# Mutating a helical minibinder against a stress-response A/B barrel protein

The starting design was an 85-residue helical minibinder, modelled against a stress-response A/B barrel domain-containing protein from Clostridia.

Target: MVRHIIFWTFSDKVNDSNRKEVLKMMSDSVKNLVGKIPGLIKAEIGENFADSDCDFVFYAEFERMENIPAFQVHPLHIAHKERSAPYVKTRFVADYVSE

Starting design: QLLSSEREEYKREMEKAFKALAEELFKNEPGISEEDMERAYRYYVETELGNNDELFEKAVKILKEAKEKGISKAETARKLLELLR

Folding the sequences together gives this model.
């Protein structure tokens, strides 16, 4: 199984008053992609509760490696990126194969 | 250093490349309109590539090489996506 993980930080547009709403919006947005983008098995957003440089994680599972570039260019995924863009700042990406 | 008009021309070429790949990958997928693709790739190019000068320069080199070697638009898009990993 192919896994695609992004460790994100929030932009300065995220604060204590809107954090839950932003996380819910992004979580609902990525979950809605499952069943619409071929080869996307699972998609989720998780808030990091560790004291570290990461605010939240995007975790996805794909059937095949070639599903990642198809996901990257898929209009529904790009629409998700557009609606999330004001709230994100930096990212670190890992792609790997595991059972 | 690129002129503003040259930069805009390269952005339109990048959009066409992404659209060509999407047409190849999603030809039989219902619910993806031409308008959805055009909006998505305009946004993608303007933000993911257009707001990062280092990545944009690398993307332009990919476009120039593709033109010289006769690489298809869809294969050009696959190379551009490697920059965006």
């Amino acid at each position: 199984m192919v896994r695609h993980i992004i460790f994100w930080t929030f932009s300065d547009k995220v604060n204590d008053s809107n954090r839950k709403e932003v996380l819910k919006m992004m979580s609902d947005s990525v979950k809605n992609l499952v069943g619409k983008i071929p080869g996307l098995i699972k998609a989720e957003i998780g808030e990091n509760f560790a004291d570290s440089d990461c605010d939240f994680v995007f975790y996805a599972e794909f059937e095949r490696m070639e599903n990642i570039p198809a996901f990257q260019v898929h209009p529904l995924h790009i629409a998700h990126k557009e609606r999330s863009a004001p709230y994100v700042k930096t990212r670190f990406v890992a792609d790997y194969v595991s059972e | 250093q690129l002129l503003s008009s040259e930069r805009e021309e390269y952005k339109r070429e990048m959009e066409k490349a992404f659209k060509a790949l999407a047409e190849e990958l999603f030809k039989n997928e219902p619910g993806i309109s031409e308008e959805d693709m055009e909006r998505a790739y305009r946004y993608y190019v303007e933000t993911e590539l257009g707001n990062n000068d280092e990545l944009f320069e690398k993307a332009v080199k990919i476009l120039k090489e593709a033109k010289e070697k006769g690489i298809s638009k869809a294969e050009t898009a696959r190379k551009l996506l490697e920059l965006l990993r």

Binder helices 1 and 2 and their connecting loop lay against the target's helical stretch from A70 to E82, while the binder's C-terminus reached target Q72, R91 and D95. All structures and binding outcomes here were computed, and none was checked experimentally. Each design was built on and compared with the best so far, called the reference.

## 1. Position 41

Mutating Y to R at position 41 weakened the modelled interaction. The tyrosine had packed against target V73 and I78 and hydrogen-bonded to the V73 backbone, whereas arginine found no stable partner. A flexible, charged side chain was probably a poor match for this nonpolar patch.

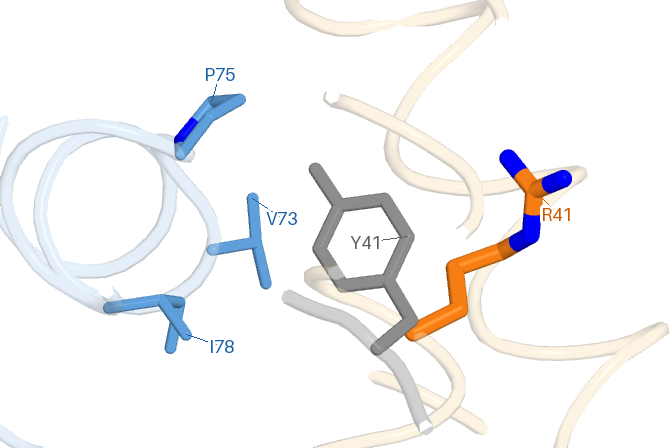
Y to R at position 41 near target V73, P75 and I78, with the old side chain gray, the new one orange and target residues blue. Each close-up shows one of several predicted models, with close polar atoms joined by dashes; the text follows the consensus of the predictions, so the two can differ.

## 2. Positions 40, 44 and 85

Together, A to V at position 40, Y to T at position 44 and R to Q at position 85 were predicted to be neutral. T44 gave up most of the tyrosine's contacts, and Q85 lost the salt bridge to target D95. New packing, of V40 against target V73 and M37 against target P75, may have compensated. The reference stayed.

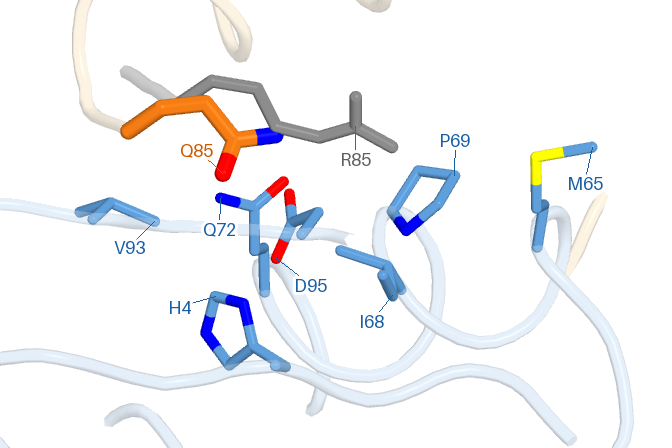
R to Q at position 85, with target I68, Q72 and D95.

## 3. Position 85

R to E at position 85 was expected to reduce affinity. Glutamate hydrogen-bonded to target Q72, but replaced the salt bridge to target D95 with a nearby like charge. Repulsion would explain why it fared worse than the design carrying uncharged glutamine.

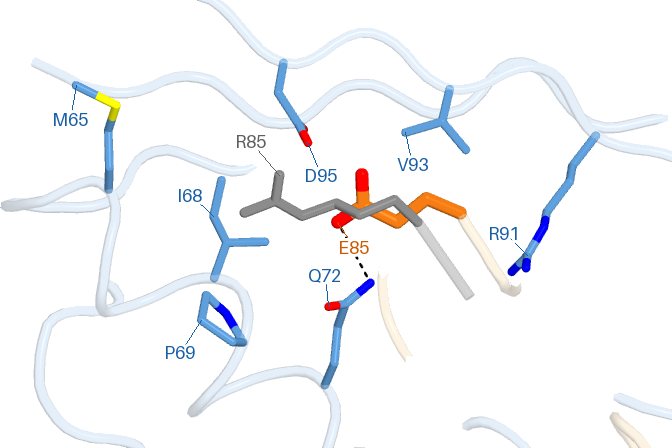
R to E at position 85, with target Q72, R91 and D95.

## 4. Positions 18, 43 and 84

With F to K at position 18, Y to L at position 43 and L to Q at position 84, the binder was far less likely to bind, by the model. The original residues had contacted target V73, E82 and R91, respectively. The mutant could not be placed reliably, leaving no contacts from which to identify a cause.

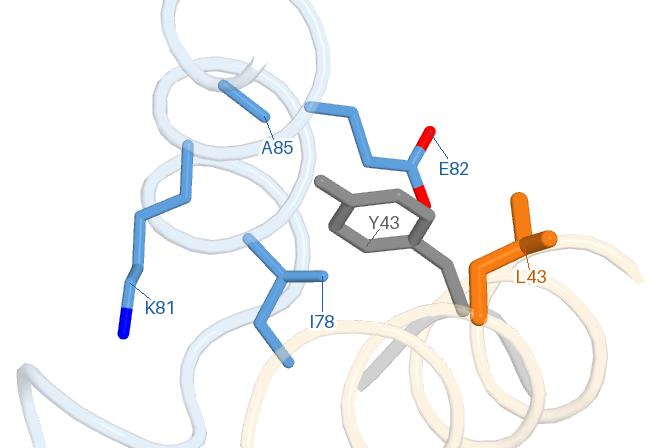
Y to L at position 43, with target I78, K81 and E82.

## 5. Position 37

Predicted binding was weaker after M to F at position 37. The ring packed against target P75, which methionine had only grazed, but binder E29 lost its hydrogen bond to target H74. The bulkier residue may have disturbed the neighbouring loop, though the contacts did not settle this.

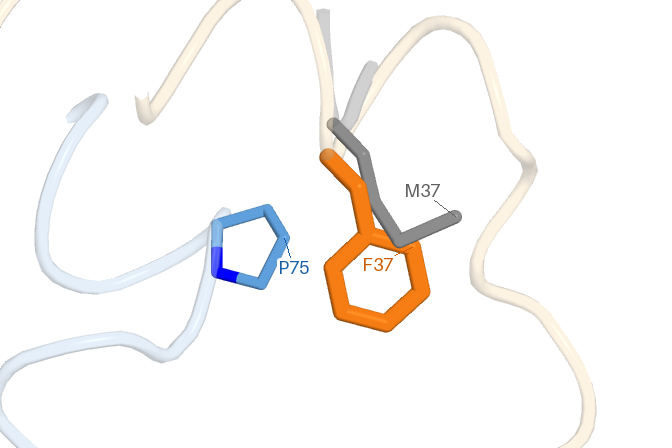
M to F at position 37, with target P75.

## 6. Position 29

E to Y at position 29 strengthened the modelled interaction and gave a new reference. Tyrosine kept the packing against target P38 without glutamate's hydrogen bond to target H74, and binder R85 gained contact with target V93. Aromatic rings often sit well against proline, which may have outweighed the lost bond.

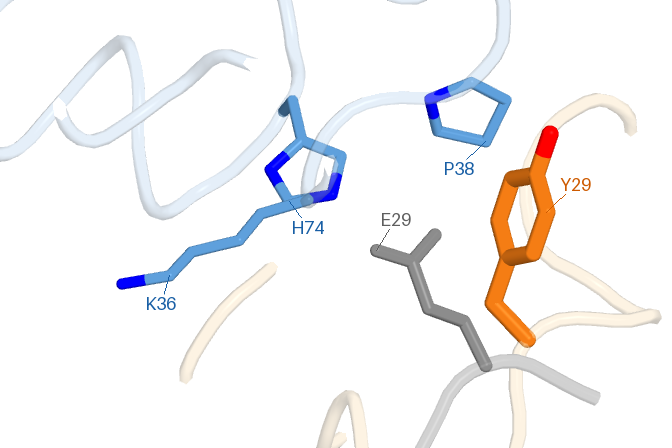
E to Y at position 29, with target P38 and H74.

## 7. Positions 22, 44 and 73

The combination of A to Q at position 22, Y to L at position 44 and K to D at position 73 was expected to enhance affinity, and all three were kept. Unlike alanine, Q22 reached target V73, packing against it and hydrogen-bonding to its backbone. L44 traded tyrosine's contacts with target Q72 and K81 for V73, while retaining I78. Binder L21 also met V73, and binder position 73 stayed off the interface. Closer enclosure of the valine plausibly helped, but no mutation was isolated.

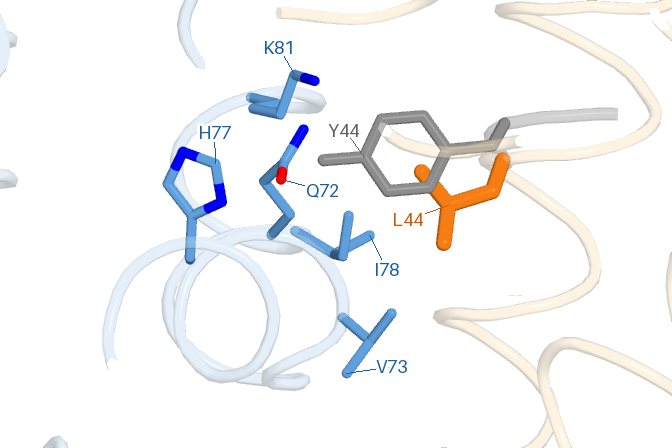
Y to L at position 44, with target Q72, V73, I78 and K81.

## 8. Positions 25, 35 and 84

L to V at position 25, E to A at position 35 and L to I at position 84 were jointly predicted to be beneficial, so this design became the reference. V25 still packed against target A70, and position 35 had no steady contact before or after. Where leucine had only brushed target Q72 and R91, I84 formed backbone hydrogen bonds to both. Binder R85 also gained packing against target H4 and D95, suggesting a better-seated C-terminus.

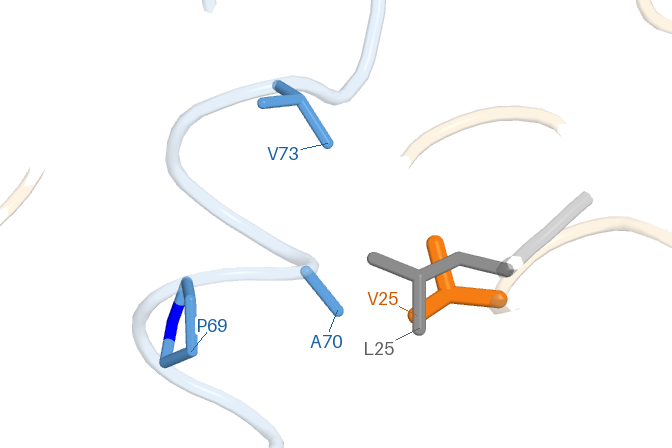
L to V at position 25, with target P69, A70 and V73.

## 9. Positions 40, 43 and 85

The modelled interaction got much weaker with A to V at position 40, Y to K at position 43 and R to D at position 85. V40 kept alanine's contacts, but K43 lost packing against target I78 and K81. D85 lost the salt bridge to target D95, and binder L81 and I84 lost their backbone hydrogen bonds to target Q72. An acidic residue at 85 had already hurt in design 3, although K43 could share the blame.

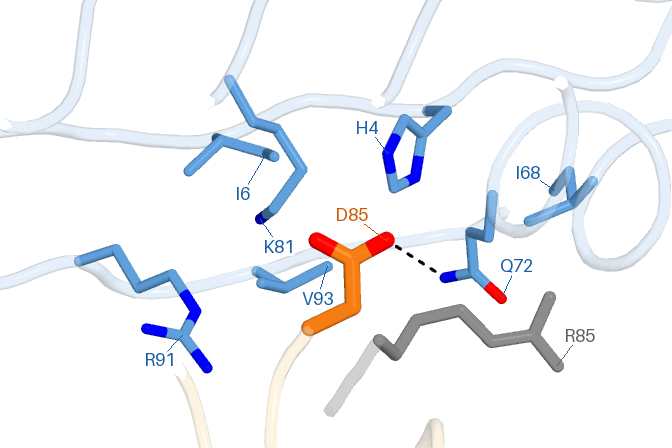
R to D at position 85, with target H4, I68, Q72 and R91.

## 10. Position 81

On its own, L to H at position 81 was predicted to be strongly deleterious. Leucine had packed against target P69, Q72 and V73. Histidine contacted only Q72, albeit with a hydrogen bond, and binder I84 lost its own bond to that residue. The site appeared to need a nonpolar side chain spanning the proline and valine.

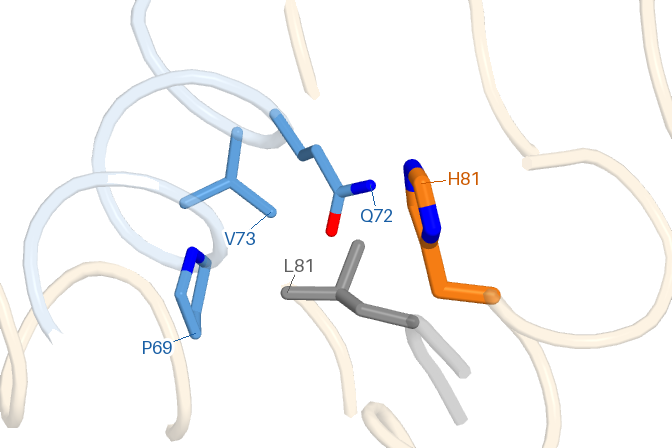
L to H at position 81, with target P69, Q72 and V73.

## 11. Positions 22, 25 and 44

Predicted binding was far weaker with Q to M at position 22, V to L at position 25 and L to F at position 44. Methionine still touched target V73 but could not supply glutamine's hydrogen bond. L25 kept target A70 and F44 added target Q72, yet binder L21 lost V73 and binder M37 lost target P75. The added bulk may have shifted the helices.

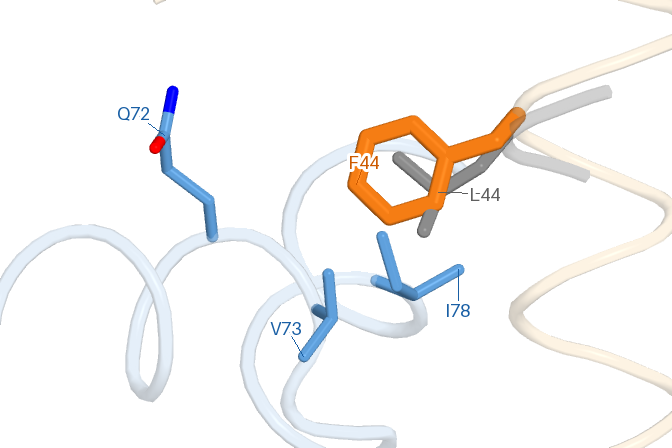
L to F at position 44, with target Q72, V73 and I78.

## 12. Positions 29, 37 and 40

Combining Y to A at position 29, M to Q at position 37 and A to L at position 40 was expected to reduce affinity sharply. A29 touched target P75 instead of P38, Q37 stayed on P75, and L40 extended to target A79. Binder Q22 and F26 both lost target V73, suggesting that the mutations together displaced helix 1.

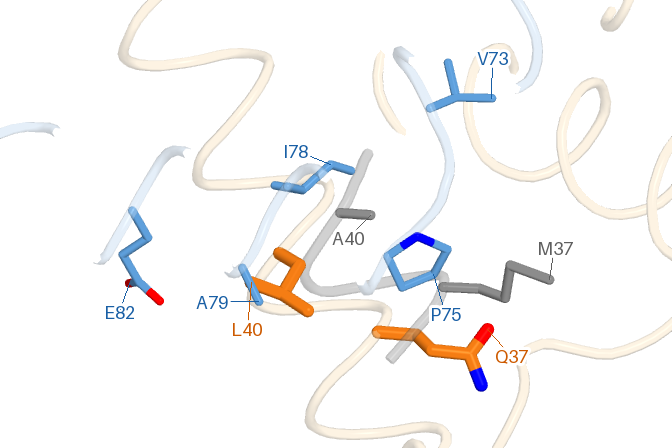
A to L at position 40 and M to Q at position 37, with target V73, P75, I78 and A79.

## 13. Positions 22, 44 and 84

Q to M at position 22, L to Q at position 44 and I to V at position 84 made the design much less likely to bind, by the model. M22 again lacked the hydrogen bond to target V73. Q44 exchanged packing against target V73 and I78 for a hydrogen bond to target K81, probably a poor trade. V84 kept its backbone bond to target R91 but lost the one to Q72.

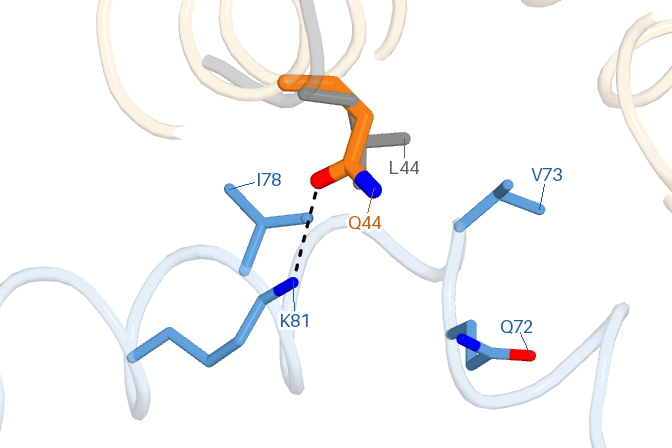
L to Q at position 44, with target V73, I78 and K81.

## 14. Positions 26, 36 and 43

The modelled interaction weakened greatly with F to V at position 26, D to S at position 36 and Y to I at position 43. Each smaller side chain lost target contacts: V73 and H74 for V26, P75 for S36, and K81 for I43. Binder Q22 also lost its hydrogen bond, and binder Y29 left target P38. Reduced coverage of the site was the likely problem.

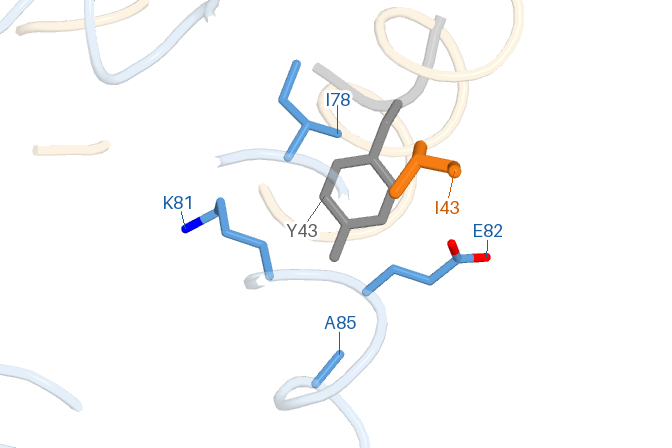
Y to I at position 43, with target I78, K81 and E82.

## 15. Position 39

R to K at position 39 left predicted binding essentially unchanged, and the reference stood. Lysine kept the positive charge but only skimmed target E82, with which arginine had formed a salt bridge.

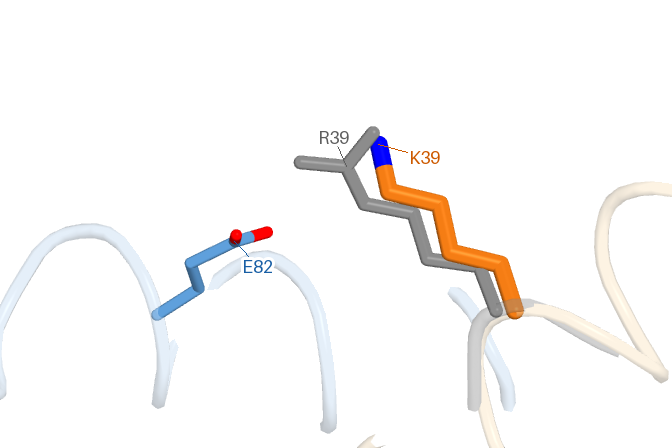
R to K at position 39, with target E82.

## 16. Position 39

R to M at position 39 was predicted to be neutral and was not carried forward. Methionine had neither the charge nor a lasting target contact. Together with the lysine result, this suggested that the bridge to target E82 added little, as is common for solvent-exposed ion pairs.

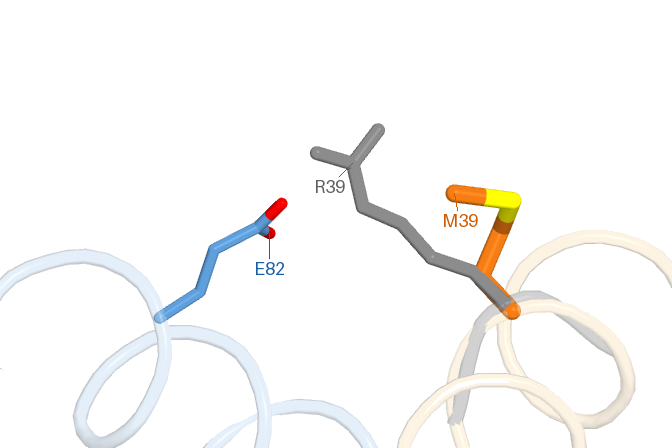
R to M at position 39, with target E82.

## What the predictions favor

Design 8 was the best overall, with a confidently modelled interface and far stronger predicted binding than the start. It carried Q22, V25, Y29, A35, L44, D73 and I84.

Final design: QLLSSEREEYKREMEKAFKALQEEVFKNYPGISEADMERAYRYLVETELGNNDELFEKAVKILKEAKEKGISDAETARKLLELIR

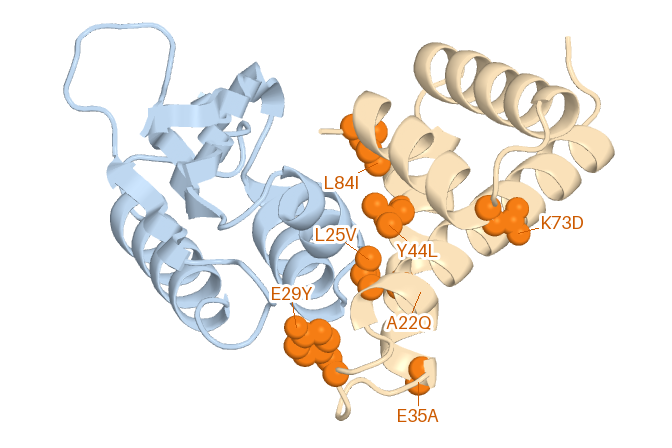
The final complex, with the target pale blue, the binder pale orange and side chains that differ from the start as orange spheres.

The predictions favored nonpolar packing around target V73, P75 and I78, supplied by binder L21, F26, M37, A40, Y43 and L44, with Q22 hydrogen-bonding to the V73 backbone. Much of that evidence came from combined mutations, so individual contributions remained uncertain.

Single mutations gave clearer preferences: tyrosine at binder position 29 against target P38, tyrosine over arginine at 41, and leucine at 81 against target P69 and V73. The C-terminus did best with backbone hydrogen bonds to target Q72 and R91 and an arginine at 85 paired with target D95.

By these predictions, the things to avoid were an acidic residue at binder position 85, phenylalanine at 37, and trading central nonpolar packing for polar contacts. The salt bridge from binder position 39 appeared dispensable.